Interviewer: What surface does this nanobody cover?

Designer: A patch of helices and neighbouring strand, with leucines flanked by lysines and glutamates, on a Bacteroidota RelE/ParE family toxin from a type II toxin-antitoxin system. Structures and effects on binding are all computed, judged from a prediction of the interface rather than measured.

Interviewer: We number each chain sequentially, without an antibody scheme.

The target: MSYDLILTDNFKKEAKKLLKKYASLKSELAELGELLQEDPTLGTSLGNEIFKIRLAVASKNKGKSGGMRVMYLARIINQKIYLFSIFDKSQQDSISQKEITEILKNENLL

The starting nanobody, our first reference: EVQLVESGGGLVQAGGSLRLSCVASGIGAFVFASAWYRQPPGNERDWVATISARRTDYADSVKGRFTVSRDNAKNTLYLQMNSLEPEDTATYYCWDFFNDIWGQGTLVTVSS

Folding the sequences together gives this model.
Amino acid sequence: MSYDLILTDNFKKEAKKLLKKYASLKSELAELGELLQEDPTLGTSLGNEIFKIRLAVASKNKGKSGGMRVMYLARIINQKIYLFSIFDKSQQDSISQKEITEILKNENLL
Amino acid sequence: EVQLVESGGGLVQAGGSLRLSCVASGIGAFVFASAWYRQPPGNERDWVATISARRTDYADSVKGRFTVSRDNAKNTLYLQMNSLEPEDTATYYCWDFFNDIWGQGTLVTVSS
């Protein structure tokens, strides 16, 4: 059963910045989207239907640590997945509950 | 700002072929699903084909005759249309899922 993928405004804003920097990200993000639509539980659960998942980025090489972190909300009952944040792990190690709450409130997902 | 510009339309006789192009300018285009739609004169816009990372899908009326493809390096979506019929006459539009935007369209006219 396939899930509907929804891109929040915050995700689009953050993704555009990273797509500008990393040439391969377009392909890697496309693959991730399709994998999540097939199985939204691939990421690590943070509770409250919130997940995180690491995305390896080929153009992000040589001395840069980690890949990207993608945050999503998986509403299993409604068969919807909301991508709500993406960030470069070398510039930001984690995202706080406060930040998650603010993003989700601004997107009308709380 | 992201823009989509279709081209390649024109007048063609039944049985002929055309290749439509949709060039995207701007960031984020064609990251996820992209699609072709068409609007016959005096009618609603109809879905034609969708392409994503792992699959292509076609409306029944065009299966076997049309092929959608993408060149991510050129930021371009294509529609190869073969064995054209007068009922394929329409303005063809491309659509980008990421940005939820449409191009201005390219007119295809198929004469009998």

What do Phe30→His and Phe98→Leu do to it?

Designer: The variant ranks far worse, with no reliable placement. Phe30 only grazes target Lys26, but Phe98 in CDR3 rests against target Leu7, Lys12, Ala15 and Lys16. Leucine may fill that space poorly, though either substitution could be responsible.

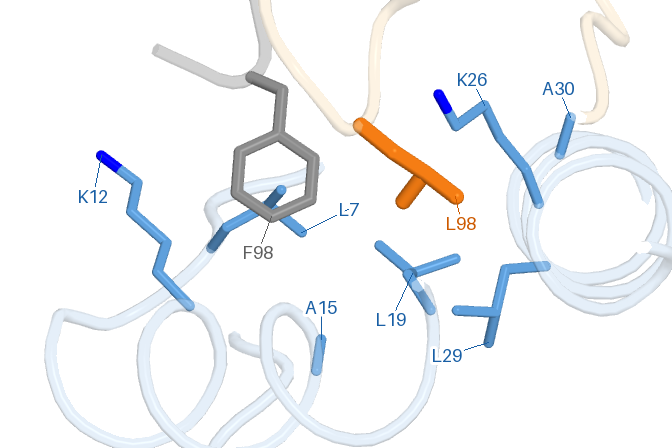
Phe98→Leu near target Leu7, Lys12 and Ala15, with the old side chain gray, the new orange and target residues blue. The close-ups each come from a single predicted structure, whose polar contacts are dashed; the discussion ignores those that don't recur across predictions.

Interviewer: How about Phe32→Leu, Arg54→Ser and Phe97→Asn?

Designer: Computed binding drops steeply, and the pose is uncertain. Both phenylalanines cover target Leu5 and Leu7, while Arg54 in CDR2 forms salt bridges with target Glu31 and Glu38. Giving up hydrophobic bulk and charge pairing together may be too much.

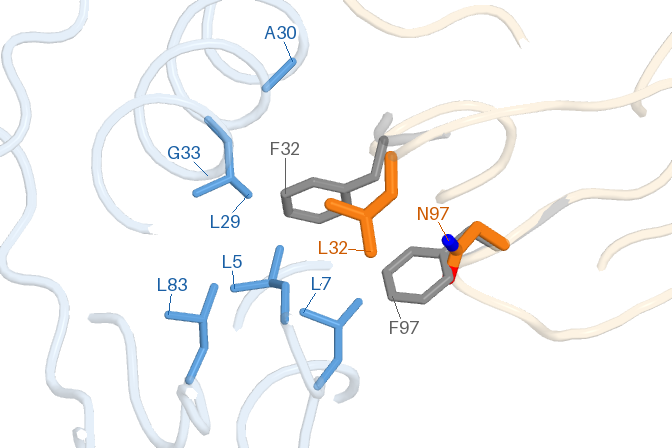
Phe32→Leu and Phe97→Asn beside target Leu5, Leu7 and Leu29.

Interviewer: And Phe32→Leu and Phe97→Asn with Ser52→Val?

Designer: That ranks better and becomes the reference. Leu32 still covers target Leu5 and Leu7, while Asn97 hydrogen-bonds to target Lys12. Val52 trades a hydrogen bond to target Glu34 for packing on Leu5 and a backbone bond to Gln37. The binder's Arg54 shifts its salt bridge from target Glu31 to Glu34. Valine may replace lost hydrophobic cover, but this variant also differs from the previous one by keeping arginine.

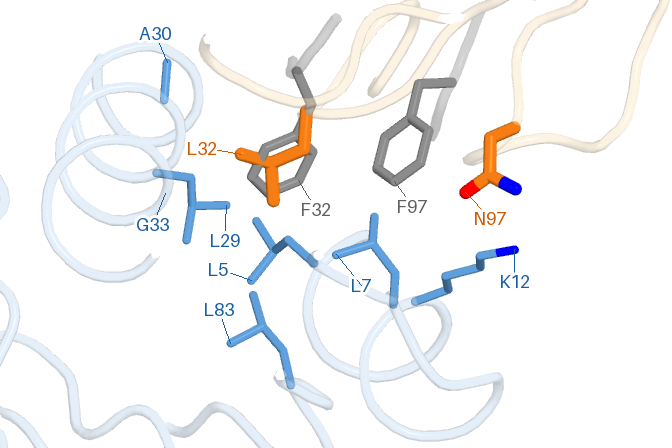
Phe32→Leu and Phe97→Asn with target Leu5, Leu7 and Lys12.

Interviewer: What comes of Phe30→Leu, Ala53→Gly and Arg54→Ser?

Designer: They score far below the reference. Leu30 stays peripheral, and Ser54 keeps the backbone bond to target Gln37 but loses the salt bridge. Ala53 sits against target Gly33 and Glu34, whereas glycine hardly reaches the surface and may loosen the loop.

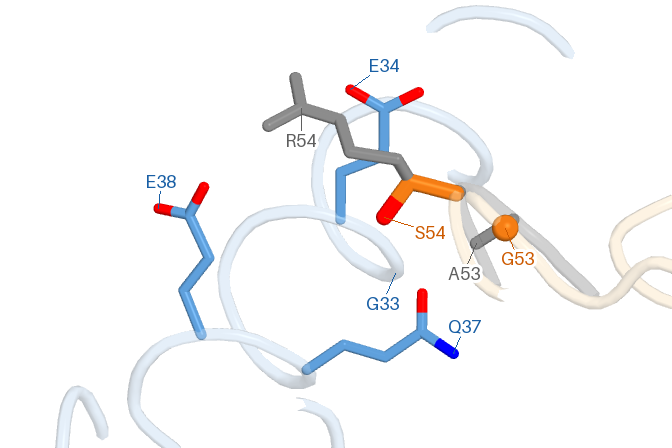
Arg54→Ser and Ala53→Gly near target Gly33, Glu34 and Gln37.

Interviewer: Take Ile27→Ala, Ala53→Ile and Phe98→Leu.

Designer: This comes out far behind in the prediction, without a settled pose. Ile27 in CDR1 leans on target Leu19 and Lys20, and Phe98 now spans target Lys12, Ala15, Lys16 and Leu19. Shrinking both could strip their packing, while isoleucine at 53 may crowd the helix.

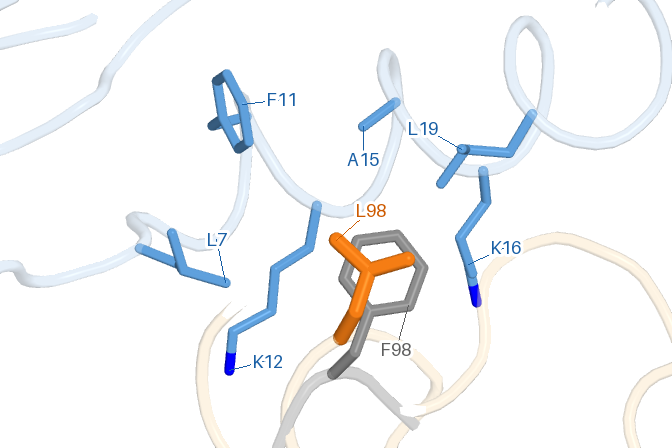
Phe98→Leu among target Lys12, Ala15, Lys16 and Leu19.

Interviewer: What about Phe30→Asp, Leu32→Ser and Arg54→Lys?

Designer: They rank much worse, and no dependable complex emerges. Lysine preserves the charge at 54, but small, polar serine is a poor match for target Leu5 and Leu7, which Leu32 covers. That is a plausible cause, though not an isolated one.

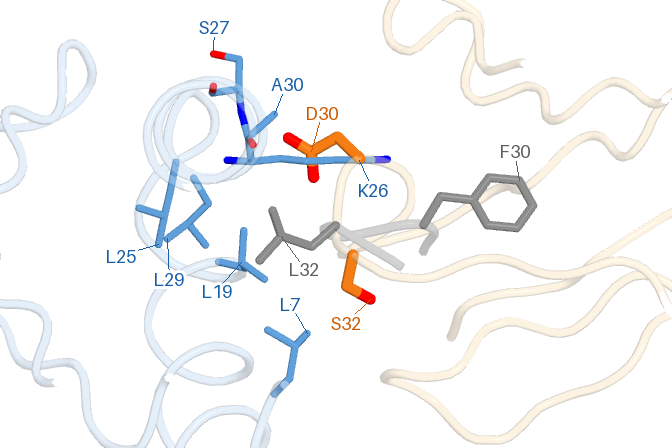
Leu32→Ser and Phe30→Asp near target Leu7, Lys26 and Leu29.

Interviewer: And Phe30→Leu with Ala33→Thr?

Designer: Computed binding goes down. Leu30 brushes target Lys26 as phenylalanine does, and Thr33 just reaches target Leu5, where alanine has no steady contact. The binder's Val52 and Arg54 lose their backbone bonds to target Gln37, so the branched threonine may nudge CDR2 out of place.

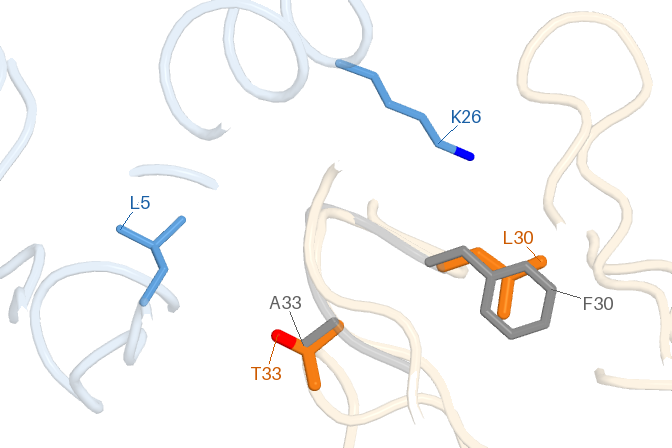
Phe30→Leu and Ala33→Thr with target Leu5 and Lys26.

Interviewer: How do Ala29→Gly, Phe30→Leu and Phe98→Val fare?

Designer: They score well below the reference, with no trustworthy pose. Ala29 bonds through its backbone to target Lys26, and glycine may make that backbone too mobile. Valine is probably too short to replace the ring at 98.

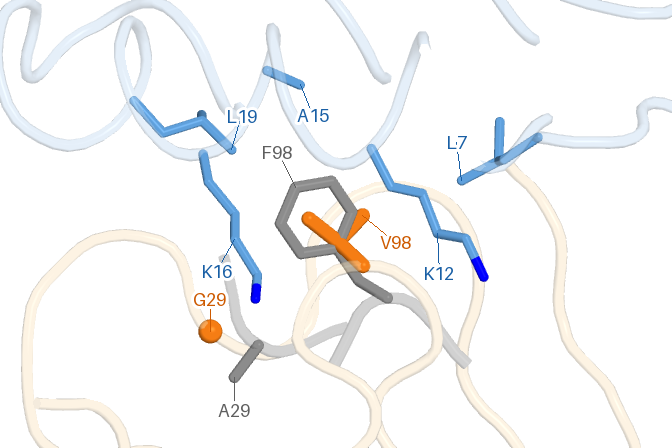
Phe98→Val and Ala29→Gly with target Lys12, Ala15 and Leu19.

Interviewer: Suppose we have Gly28→Phe, Val31→Trp and Ala53→His.

Designer: The variant ranks far worse and cannot be placed confidently. Gly28 skims target Leu19, Val31 lies against target Lys26, and Ala53 meets target Gly33 and Glu34. Rings may simply not fit where these small residues sit.

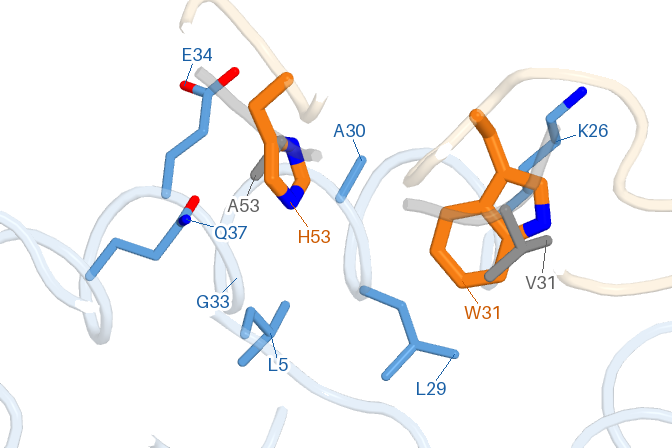
Val31→Trp and Ala53→His near target Lys26, Gly33 and Glu34.

Interviewer: What of Val31→Tyr and Leu32→Tyr?

Designer: Predicted binding falls sharply, leaving the pose unresolved. Tyrosine adds bulk against target Lys26 and brings a hydroxyl toward target Leu5 and Leu7. The starting design accommodates phenylalanine at 32, so a ring there is unlikely to be the whole explanation.

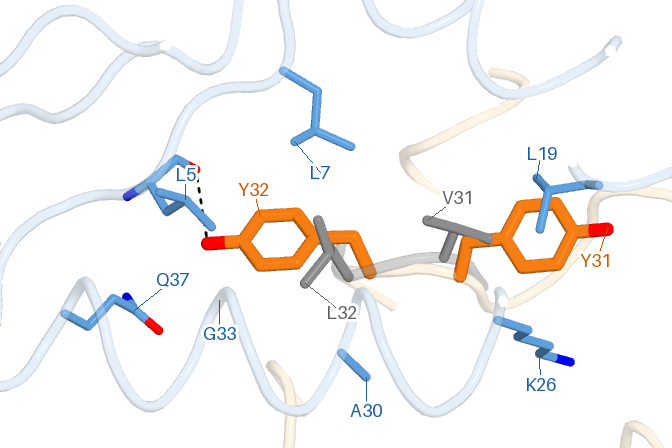
Leu32→Tyr and Val31→Tyr beside target Leu5, Leu7 and Lys26.

Interviewer: And Arg55→Pro with Phe98→Tyr?

Designer: The pair finishes far behind in the prediction, with no clear placement. Arg55 hydrogen-bonds to the backbone of target Ser2 and rests on Asp4. Proline cannot donate that bond and restricts the loop, while tyrosine's hydroxyl may not suit the site at 98.

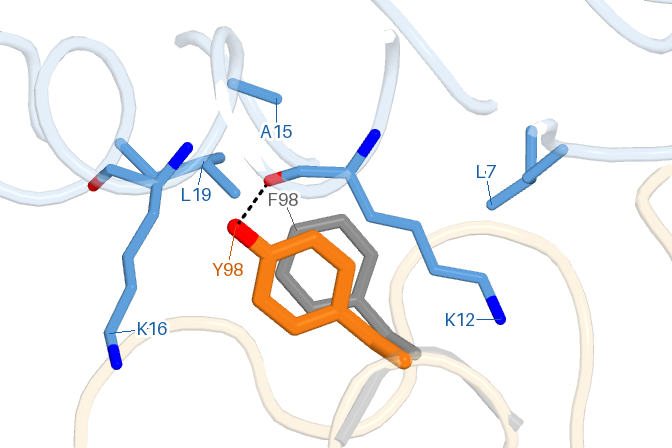
Phe98→Tyr among target Leu7, Lys12, Ala15 and Leu19.

Interviewer: What happens with Val31→Phe and Phe98→Gln?

Designer: They rank much worse, again without a credible pose. Phenylalanine may crowd target Lys26, and polar glutamine offers little to target Ala15, Leu19 and the lysine stems around position 98.

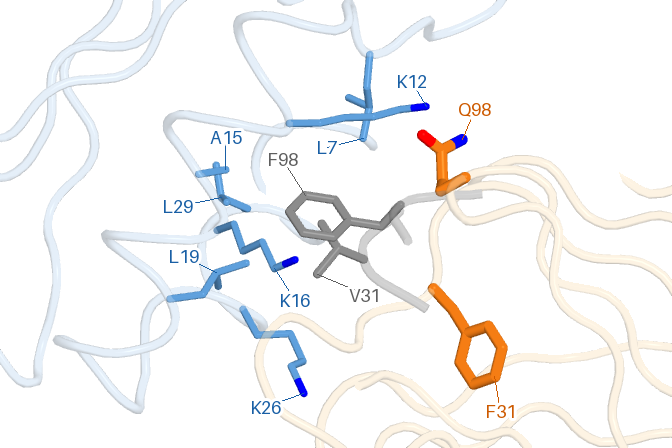
Phe98→Gln and Val31→Phe near target Ala15, Leu19 and Lys26.

Interviewer: Consider Arg55→His, Phe98→Tyr and Asn99→Gln.

Designer: This scores far below the reference, and its placement is unreliable. Asn99 scarcely meets target Lys16, so suspicion falls on the others. Histidine lacks arginine's reach toward target Ser2, and the ring at 98 again gains a hydroxyl.

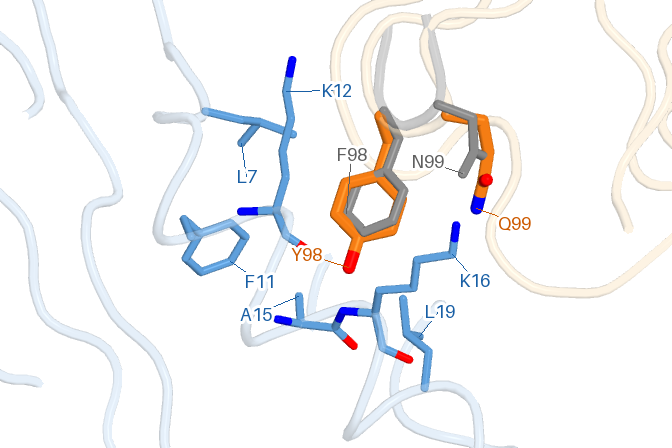
Phe98→Tyr and Asn99→Gln beside target Lys12, Ala15 and Lys16.

Interviewer: How about Val52→Ser and Asn97→Pro?

Designer: Computed binding goes down heavily, with no stable pose. Serine would give up valine's packing on target Leu5, and proline cannot reproduce asparagine's hydrogen bonding to target Lys12. Round two also lacks valine at 52, which hints at its value without proving it.

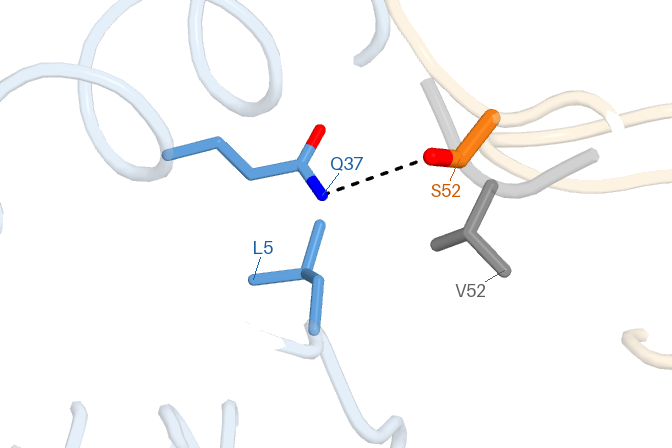
Val52→Ser with target Leu5 and Gln37.

Interviewer: And Phe30→Leu with Arg54→Ser?

Designer: This comes out ahead in the prediction and becomes the reference. Leu30 still only grazes target Lys26. Ser54 loses the salt bridge but stays against target Glu34, keeps the backbone bond to Gln37 and adds another hydrogen bond to it. The binder's Leu32 shifts from target Leu5 to Leu29. Round four differs only by Ala53→Gly, so that substitution accounts for its large drop in this setting.

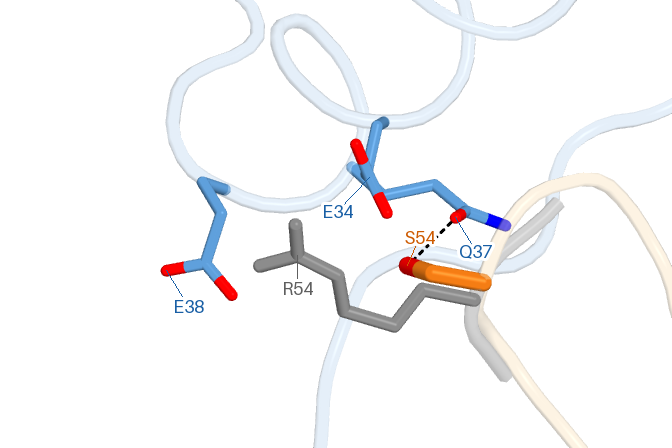
Arg54→Ser near target Glu34, Gln37 and Glu38.

Interviewer: What do Ala29→Tyr and Arg55→Leu do?

Designer: They rank far worse, with no convincing pose. Arg55 now engages target Ser2, Tyr3, Asp4 and Gln37, and leucine lacks its length and polar tip. Tyrosine might also disturb the backbone bond from position 29 to target Lys26.

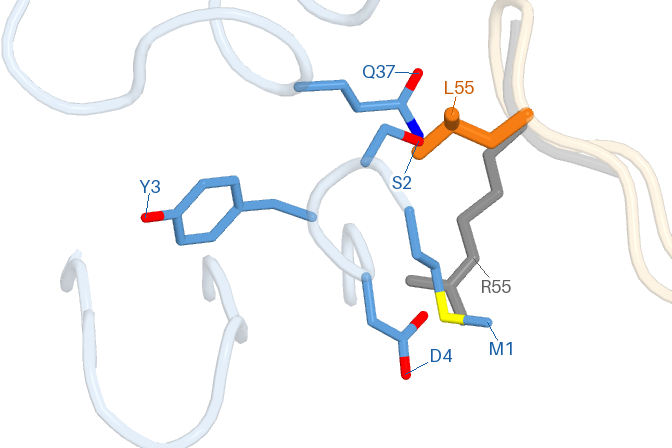
Arg55→Leu beside target Ser2, Tyr3, Asp4 and Gln37.

Interviewer: Which design is best overall?

Designer: The one from round fifteen, carrying Phe30→Leu, Phe32→Leu, Ser52→Val, Arg54→Ser and Phe97→Asn. It ranks far better than the start, with a moderately confident predicted interface.

Its sequence: EVQLVESGGGLVQAGGSLRLSCVASGIGALVLASAWYRQPPGNERDWVATIVASRTDYADSVKGRFTVSRDNAKNTLYLQMNSLEPEDTATYYCWDNFNDIWGQGTLVTVSS

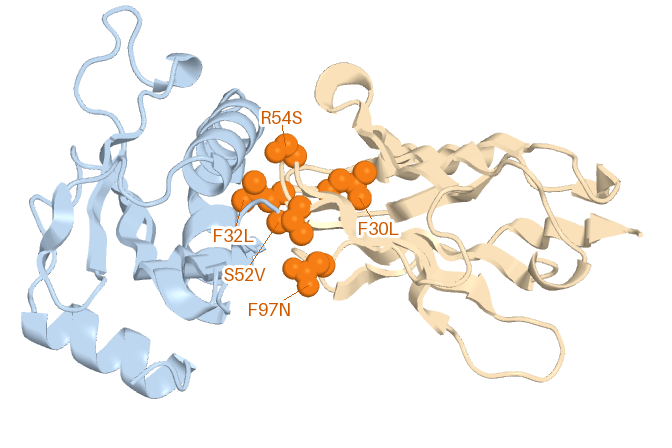
The final complex, with target pale blue, binder pale orange and side chains that differ from the start as orange spheres.

Interviewer: What does this target want from a binder?

Designer: The predictions favor hydrophobic cover of the right size: Ile27 and Phe98 around target Leu19, Leu32 on target Leu7 and Leu29, and Val52 on target Leu5. Ala53 supplies a methyl against target Gly33 and Glu34. Around these sit hydrogen bonds: Ser54 to target Gln37, Arg55 to target Ser2, Asn97 to target Lys12, and the Ala29 backbone and framework Asn75 to target Lys26. A salt bridge at 54 appears dispensable once Val52 is present.

The clearest thing to avoid is glycine at 53. The predictions also disfavor rings at 31, bulk at 53, polar groups at 32, and replacing Arg55 or Phe98, though those substitutions always come with others, so each warning is an inference.